# Shaping a nanobody against the inhibitor of trypsin and Hageman factor

The nanobody covers a mostly helical surface of the inhibitor of trypsin and Hageman factor, a plant protease inhibitor. On this surface, a small hydrophobic patch lies among glutamates, an arginine, a lysine and a histidine.

Target sequence: MTTCPDGKSSWPELVGVHGEAAAAIIERENLNVKAGVVKEGTLVTTDFRCDRVRVWVDSYGIVSMAPKIG

Starting nanobody: EVQLLESGGGLVQPGGSLRLSCAASGRLSNLVALAWFRQAPGKERELVSEIILGTRLNYADSVKGRFTISRDNSKNTLYLQMNSLKPEDTAVYYCNALILLSSSVPDYWGQGTLVTVSS

A model of the two together, with the target as the first chain:
């Protein structure tokens, strides 16, 4: 809930994909975001950004939950 | 290395149809996505459609219901069937392949094929 621009904001279809591939797919589908791979358990800021997608990955580097803008 | 060669572009009247083809050759192991992009005069290149991991199809909202992406698994050929064409579909259409290597995800582009929709 936010004032972010319209457009794709969530990528549930990428769960199970290699994190680097998922990040590349996200950035080609929404040119206004930067996607970065983050390992599960990493402490991150609690702010919200319309131009950021965190791609959470397990210990094998595989996307573990649906990437979304935030 | 991966090489992509598009064909099928041309001049067509509004409401008409064209089928674009993209022949892919070279080393295609670990293919992440095959896609069509387009770039109209004065605009940035935009994603038109893609096949992700061989099975998931995605379409830009502006082409849903009119364009269909597909591929021929036996010939490594990607297709874009374009129906109900409008002048705003005029653009150079590019084939793209996204490949997963050990620590990088390079993409490869074809040379483009021009589609002009005009009466």
């Amino acid at each position: 809930m936010t004032t972010c621009p319209d457009g794709k904001s969530s990528w549930p279809e990428l769960v199970g994909v290699h994190g680097e591939a998922a990040a590349a797919i996200i950035e080609r589908e929404n040119l206004n975001v930067k996607a970065g791979v983050v390992k599960e358990g990493t402490l991150v800021t609690t702010d919200f950004r319309c131009d950021r997608v965190r791609v959470w990955v397990d210990s094998y580097g595989i996307v573990s939950m649906a990437p979304k803008i935030g | 290395e991966v090489q992509l060669l598009e064909s099928g572009g041309g001049l067509v009247q509004p409401g008409g149809s064209l089928r674009l083809s993209c022949a892919a050759s070279g080393r295609l192991s670990n293919l992440v996505a095959l896609a069509w992009f387009r770039q109209a005069p004065g605009k940035e290149r935009e994603l038109v459609s893609e096949i992700i991991l061989g099975t998931r199809l995605n379409y830009a909202d502006s082409v849903k219901g009119r364009f269909t992406i597909s591929r021929d698994n036996s010939k490594n050929t990607l297709y874009l069937q374009m129906n109900s064409l409008k002048p705003e579909d005029t653009a150079v259409y590019y084939c793209n392949a996204l490949i997963l290597l050990s620590s990088s995800v390079p993409d490869y582009w074809g040379q483009g094929t021009l589609v002009t929709v005009s009466s």

Numbering runs sequentially along each chain and follows no antibody scheme. The target's helices supply E13, L14, E20, A21, A24, I25, R28 and E29, while its loops supply K8, V17 and H18. All mutations are in the binder, whose three binding loops are called CDR1, CDR2 and CDR3.

The structures and binding effects here are computed predictions, not experimental measurements. Each design is built on the running best and compared with it, beginning with the starting nanobody.

## I to D at position 52, V to I at position 105

I52 in CDR2 rests against target I25, and V105 in CDR3 against target E20, A21 and A24. Would swapping the running best for this design improve binding?

Prediction: No, it is a setback. No reliable bound arrangement emerges. Placing a charge against hydrophobic I25 may be costly, though the larger residue at 105 could also contribute.

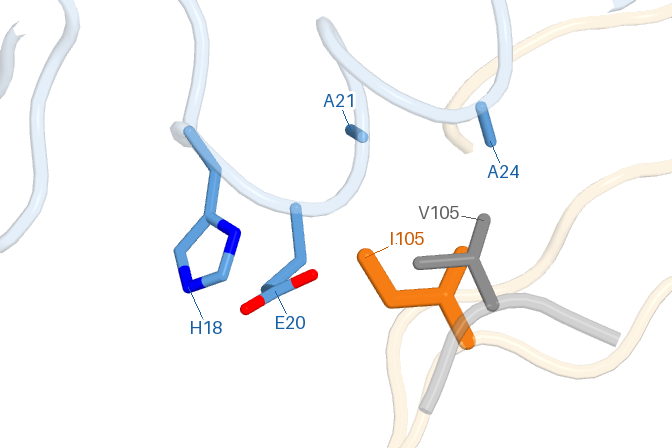
V to I at position 105, with the old side chain gray, the new one orange, and target H18, E20, A21 and A24 blue. Dashes in these pictures mark polar contacts in a single prediction; the description keeps to bonds found in a majority of the models.

## N to W at position 96, L to V at position 100

In CDR3, N96 hydrogen-bonds to target R28 and L100 touches target H18. Should these mutations be avoided?

Prediction: Yes, binding is expected to drop. The binder cannot be placed with confidence. Tryptophan lacks asparagine's hydrogen-bond acceptor and may crowd R28, while valine may fall short of H18.

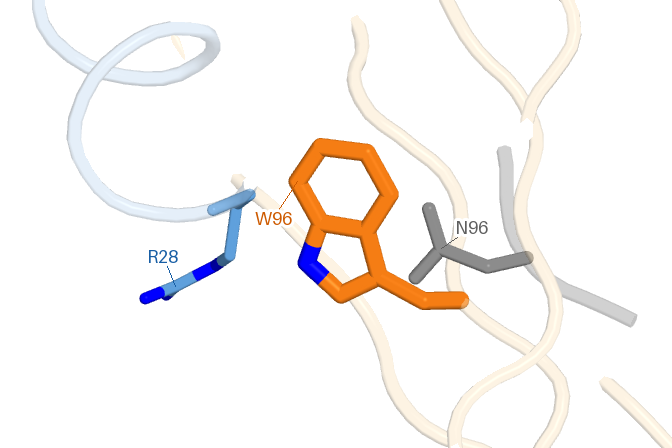
N to W at position 96, beside target R28.

## A to L at position 33, I to L at position 52

A33 in CDR1 only grazes target R28, while I52 meets target I25. True or false: with both leucines, the nanobody no longer binds as well as the running best.

Prediction: True, it binds less well. Its placement is uncertain, so contacts offer no explanation, although position 33 may lack room for leucine.

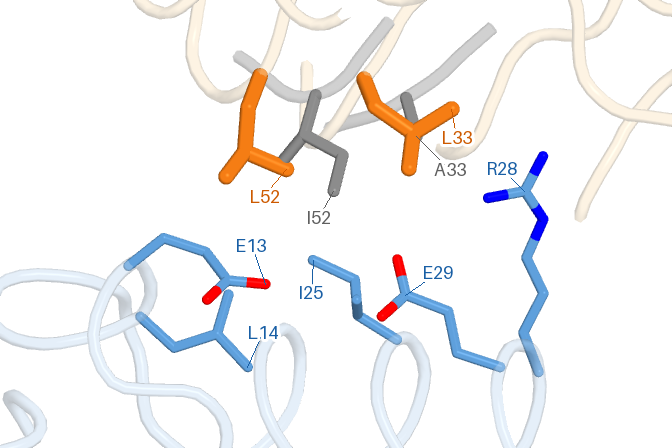
A to L at position 33 and I to L at position 52, near target I25 and R28.

## R to H at position 56, N to F at position 58

In CDR2, R56 forms a salt bridge with target E13 but lies near the target's positive K8. N58 hydrogen-bonds to target E29. Would this design bind less well than the running best?

Prediction: No, it would bind better, and it becomes the running best. H56 lies against E13 and F58 against E29. Framework L47 gains contact with target R28, while V32 loses target I25 and V105 loses target A24. Aromatic packing and less repulsion from K8 may outweigh the lost polar bonds.

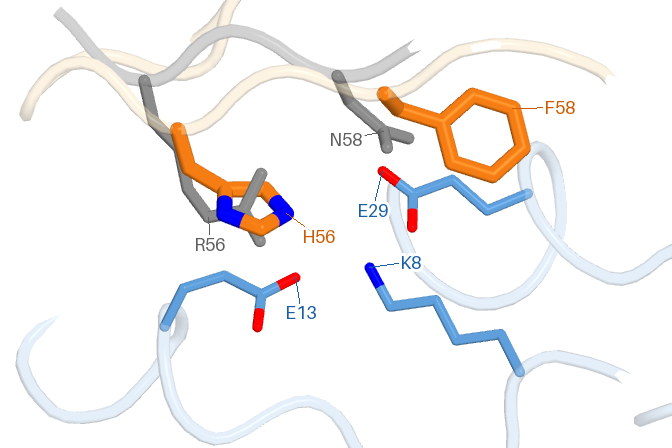
R to H at position 56 and N to F at position 58, with target K8, E13 and E29.

## A to V at position 35, E to Q at position 50

A35 in CDR1 brushes target R28. E50 in CDR2 forms a salt bridge with that arginine and touches the target's like-charged E29. Is this design worth synthesizing for tighter binding?

Prediction: No, it probably binds far worse. No dependable complex appears. Glutamine would ease repulsion from E29, but the salt bridge may matter more, and valine could add crowding.

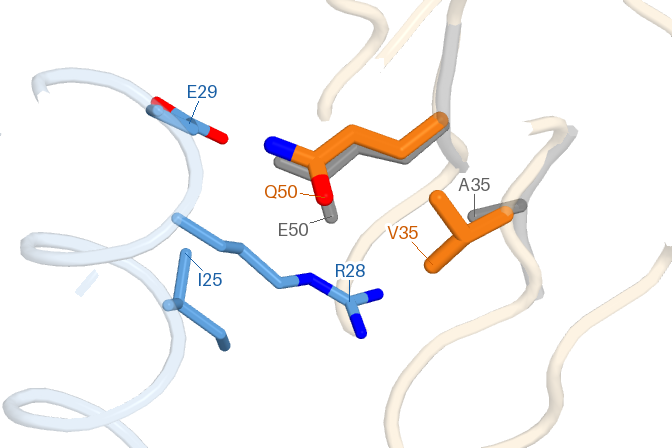
A to V at position 35 and E to Q at position 50, laid onto the earlier pose near target I25, R28 and E29.

## I to L at position 52, D to Q at position 107

I52 touches target I25, while D107 in CDR3 has no lasting target contact. Would adopting this design improve on the running best?

Prediction: Yes, it is an improvement, and both mutations are kept. L52 reaches target E13 and L14 as well as I25, and Q107 hydrogen-bonds to target R28. Either could explain the gain. The earlier setback with L52 may therefore owe more to its partner, L33.

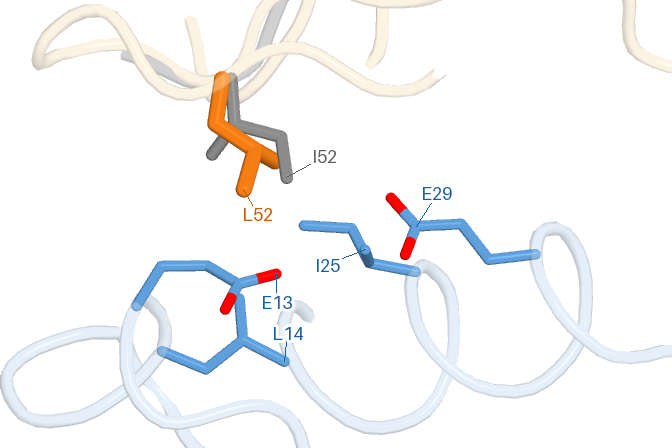
I to L at position 52, among target E13, L14, I25 and E29.

## F to L at position 58, L to I at position 98

F58 now lies against target K8 and E29, and L98 in CDR3 against target I25. Should this pair be avoided?

Prediction: Yes, modelled binding drops. L58 touches target E13 instead, while I98 keeps I25 and, along with binder W109, reaches target R28. However, binder L47, E50 and L52 lose their packing against target R28, E29 and I25, respectively. These scattered losses may outweigh the gains.

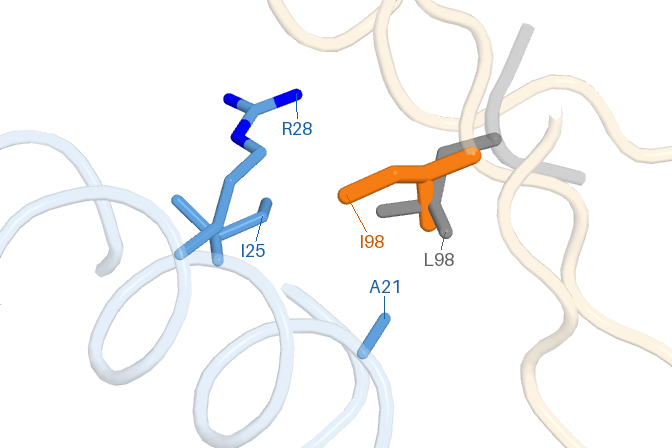
L to I at position 98, with target A21, I25 and R28.

## H to K at position 56, F to P at position 58

H56 contacts target E13, and F58 spans target K8 and E29. True or false: this design no longer matches the running best in binding.

Prediction: True, it binds far less well. Its position on the target is unresolved. Proline may distort the CDR2 backbone, and lysine would return a positive charge to the neighborhood of K8.

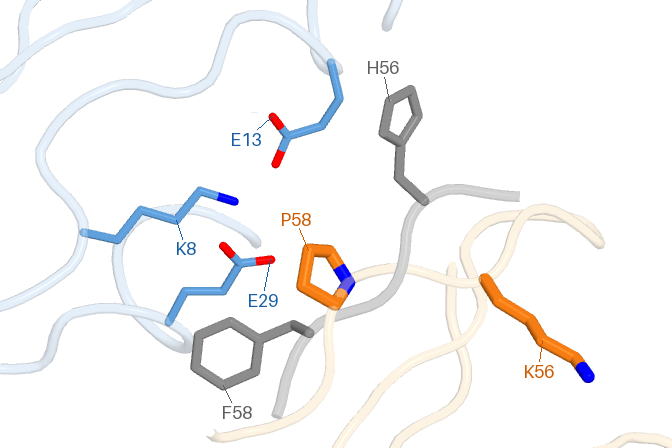
H to K at position 56 and F to P at position 58, with target K8, E13 and E29.

## A to W at position 35, E to Y at position 50

A35 sits at the edge of target R28, whose charge pairs with E50. Would two aromatic residues here bind less well than the running best?

Prediction: Yes, far less well. No trustworthy pose results. The bulky rings cannot replace the salt bridge and may fill the space that R28 needs.

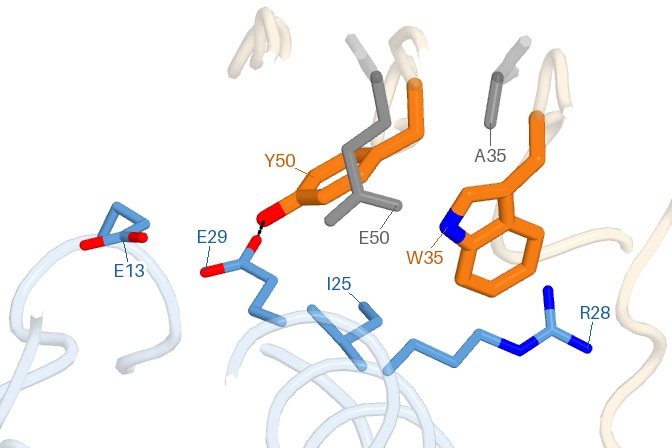
A to W at position 35 and E to Y at position 50, near target E13, I25, R28 and E29.

## H to I at position 56, F to S at position 58

The H56 ring meets target E13, and the F58 ring meets target K8 and E29. Is this design worth making for a tighter grip?

Prediction: No, it probably binds much worse. The complex is uncertain. Serine offers little of phenylalanine's packing surface, and nonpolar isoleucine may suit E13 poorly.

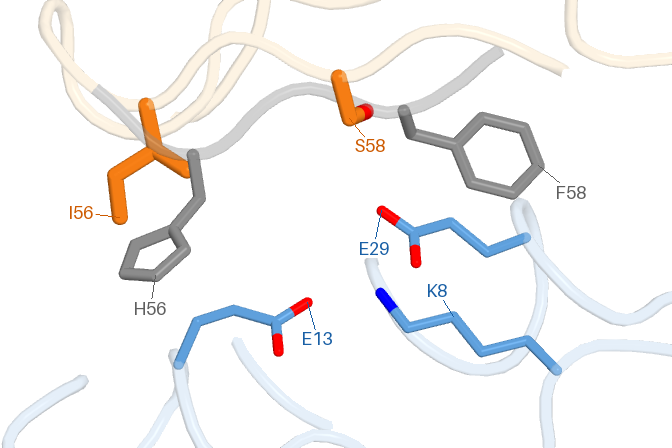
H to I at position 56 and F to S at position 58, with target K8, E13 and E29.

## F to Y at position 58, V to P at position 105

F58 leans on target K8 and E29, while V105 covers target E20 and A21. Would switching to this design improve binding?

Prediction: No, it is a large setback. Y58 stays against E29 and hydrogen-bonds to its backbone but no longer touches K8, and P105 makes no steady target contact. The lost packing, perhaps with a reshaped CDR3, seems to outweigh the new bond.

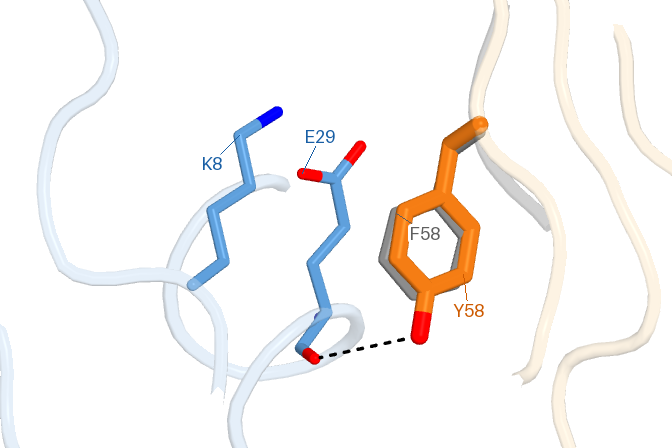
F to Y at position 58, beside target K8 and E29.

## V to M at position 32, A to E at position 35

In CDR1, V32 touches target A21 and A35 just reaches target R28. Should these mutations be avoided?

Prediction: Yes, computed binding falls sharply. No clear binding mode emerges. Although glutamate could in principle pair with R28, it may be cramped or repelled by binder E50, and methionine may be too long for position 32.

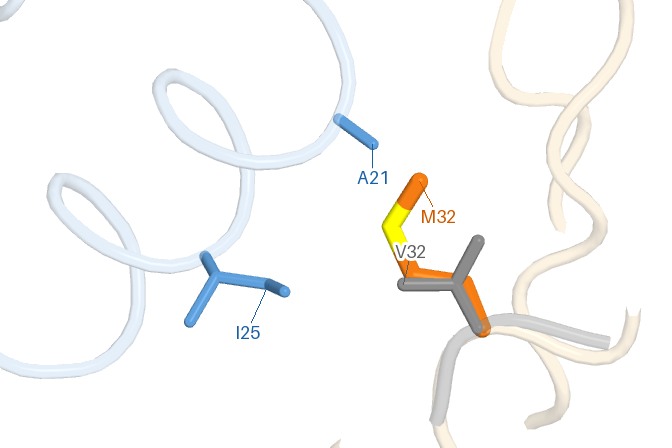
V to M at position 32, laid onto the earlier pose beside target A21 and I25.

## L to V at position 52, L to N at position 98

Both leucines contact target I25, and L52 also reaches target E13 and L14. True or false: replacing them leaves a weaker binder than the running best.

Prediction: True, a much weaker one. It finds no convincing placement. A shorter side chain at 52 and a polar one at 98 probably cover the hydrophobic patch poorly.

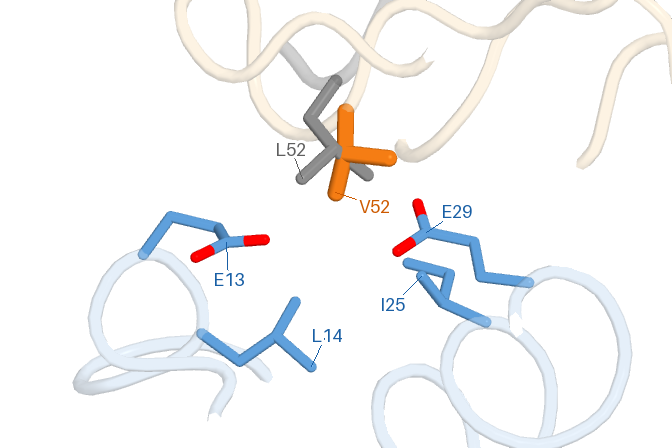
L to V at position 52, laid onto the earlier pose among target E13, L14, I25 and E29.

## L to D at position 100, S to G at position 103

In CDR3, L100 rests on target H18, while S103 has no regular partner on the target. Would this design bind less well than the running best?

Prediction: No, it would bind better, and both mutations carry forward. D100 hydrogen-bonds to H18 and packs against it and target A21, while G103 stays clear. Binder V32 shifts from A21 to target I25, which L98 releases. A polar partner for histidine plausibly helps, though glycine may also relax the loop.

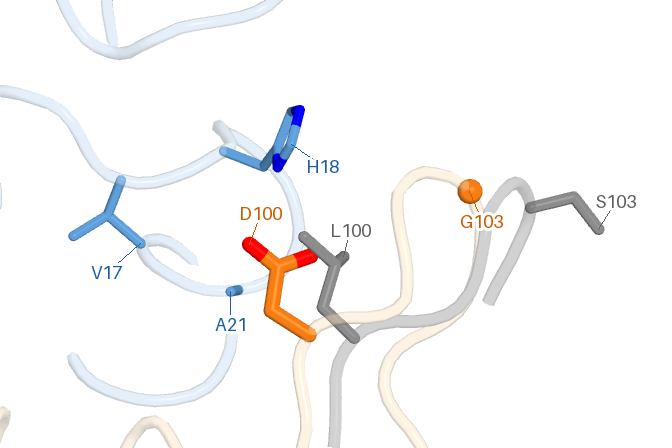
L to D at position 100 and S to G at position 103, with target V17, H18 and A21.

## A to G at position 35, E to L at position 50

A35 skims target R28, while E50 forms its salt bridge with R28 beside target E29. Is this design worth synthesizing for higher affinity?

Prediction: No, it probably binds far worse. The nanobody docks differently, with L50 against target H18 and G35 making no steady contact. This suggests that the salt bridge helps orient the binder, although position 35 changes too.

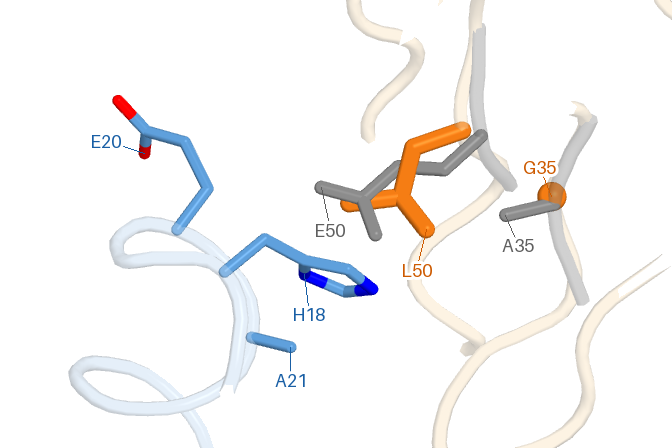
A to G at position 35 and E to L at position 50, with the old binder laid onto the new pose near target H18, E20 and A21.

## F to Y at position 58, G to S at position 103

In the running best, F58 touches target E29 and G103 has no steady target contact. Would trading it for this design improve binding?

Prediction: No, it is a step back. Y58 still touches E29 and S103 remains off the target, so the contacts do not explain the loss.

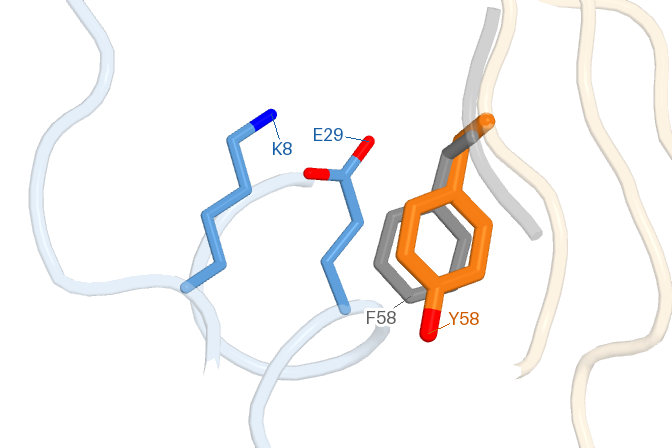
F to Y at position 58, with target K8 and E29.

## T to V at position 55, I to F at position 99

Neither T55 in CDR2 nor I99 in CDR3 consistently touches the target. Should these mutations be avoided?

Prediction: No, they boost modelled binding, and this design becomes the running best. Neither new residue makes steady target contact, but binder L98 regains target I25. The benefit may be indirect, through loop shape.

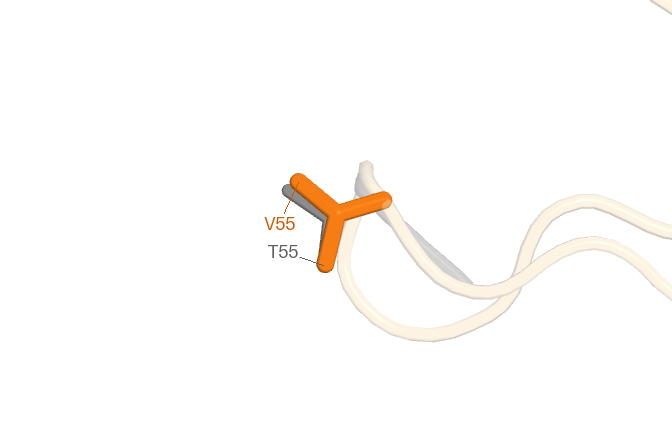
T to V at position 55, with no target residue close enough to draw.

## L to K at position 52, Q to D at position 107

L52 nestles among target E13, L14 and I25, and Q107 hydrogen-bonds to target R28. True or false: with these charges, the nanobody no longer binds as well as the running best.

Prediction: True, it binds far less well. No reliable complex is found. Earlier designs dock with D107, so lysine's charge against the hydrophobic patch is the likelier cause.

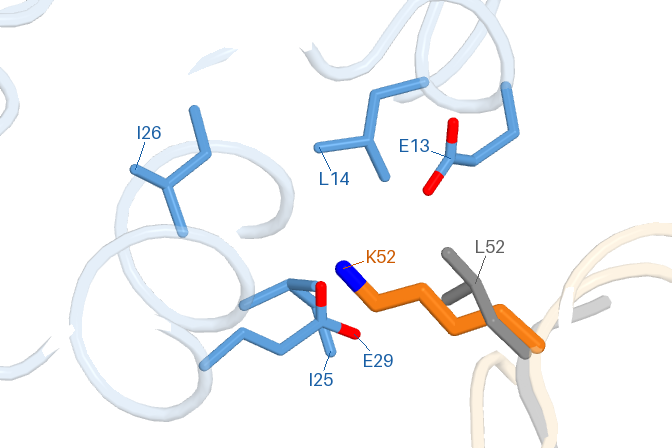
L to K at position 52, laid onto the earlier pose among target E13, L14, I25, I26 and E29.

## Which design is best overall?

The best is the design that adds T to V at position 55 and I to F at position 99. It also inherits L52, H56, F58, D100, G103 and Q107. Its interface is confidently modelled, and it is predicted to bind far better than the starting nanobody.

Final sequence: EVQLLESGGGLVQPGGSLRLSCAASGRLSNLVALAWFRQAPGKERELVSEILLGVHLFYADSVKGRFTISRDNSKNTLYLQMNSLKPEDTAVYYCNALFDLSGSVPQYWGQGTLVTVSS

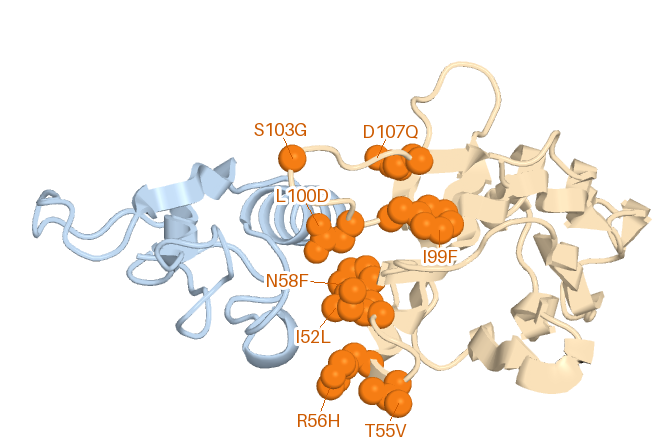
The whole final complex, with the target pale blue, the binder pale orange, and side chains that differ from the start as orange spheres.

## What does this target want from a binder?

Because the mutations come in pairs, preferences at single positions are inferences. The predictions favor surrounding target R28 with an acid at binder position 50, hydrogen-bonding amides at 96 and 107, and packing from framework F37 and L47.

They also favor aliphatic cover for the hydrophobic patch: binder V32, L52 and L98 on target I25, L53 on target V17, and V105 on target E20 and A21. At the edges, binder H56 suits target E13, and F58 suits target K8 and E29. Target H18 appears to prefer polar partners, and it hydrogen-bonds with both D100 and S102 in the final binder.

The predictions argue against placing a charge at position 52, replacing E50 and A35 together, exchanging F58 even for tyrosine, adding bulk at 33 or 96, and putting proline at 58 or 105.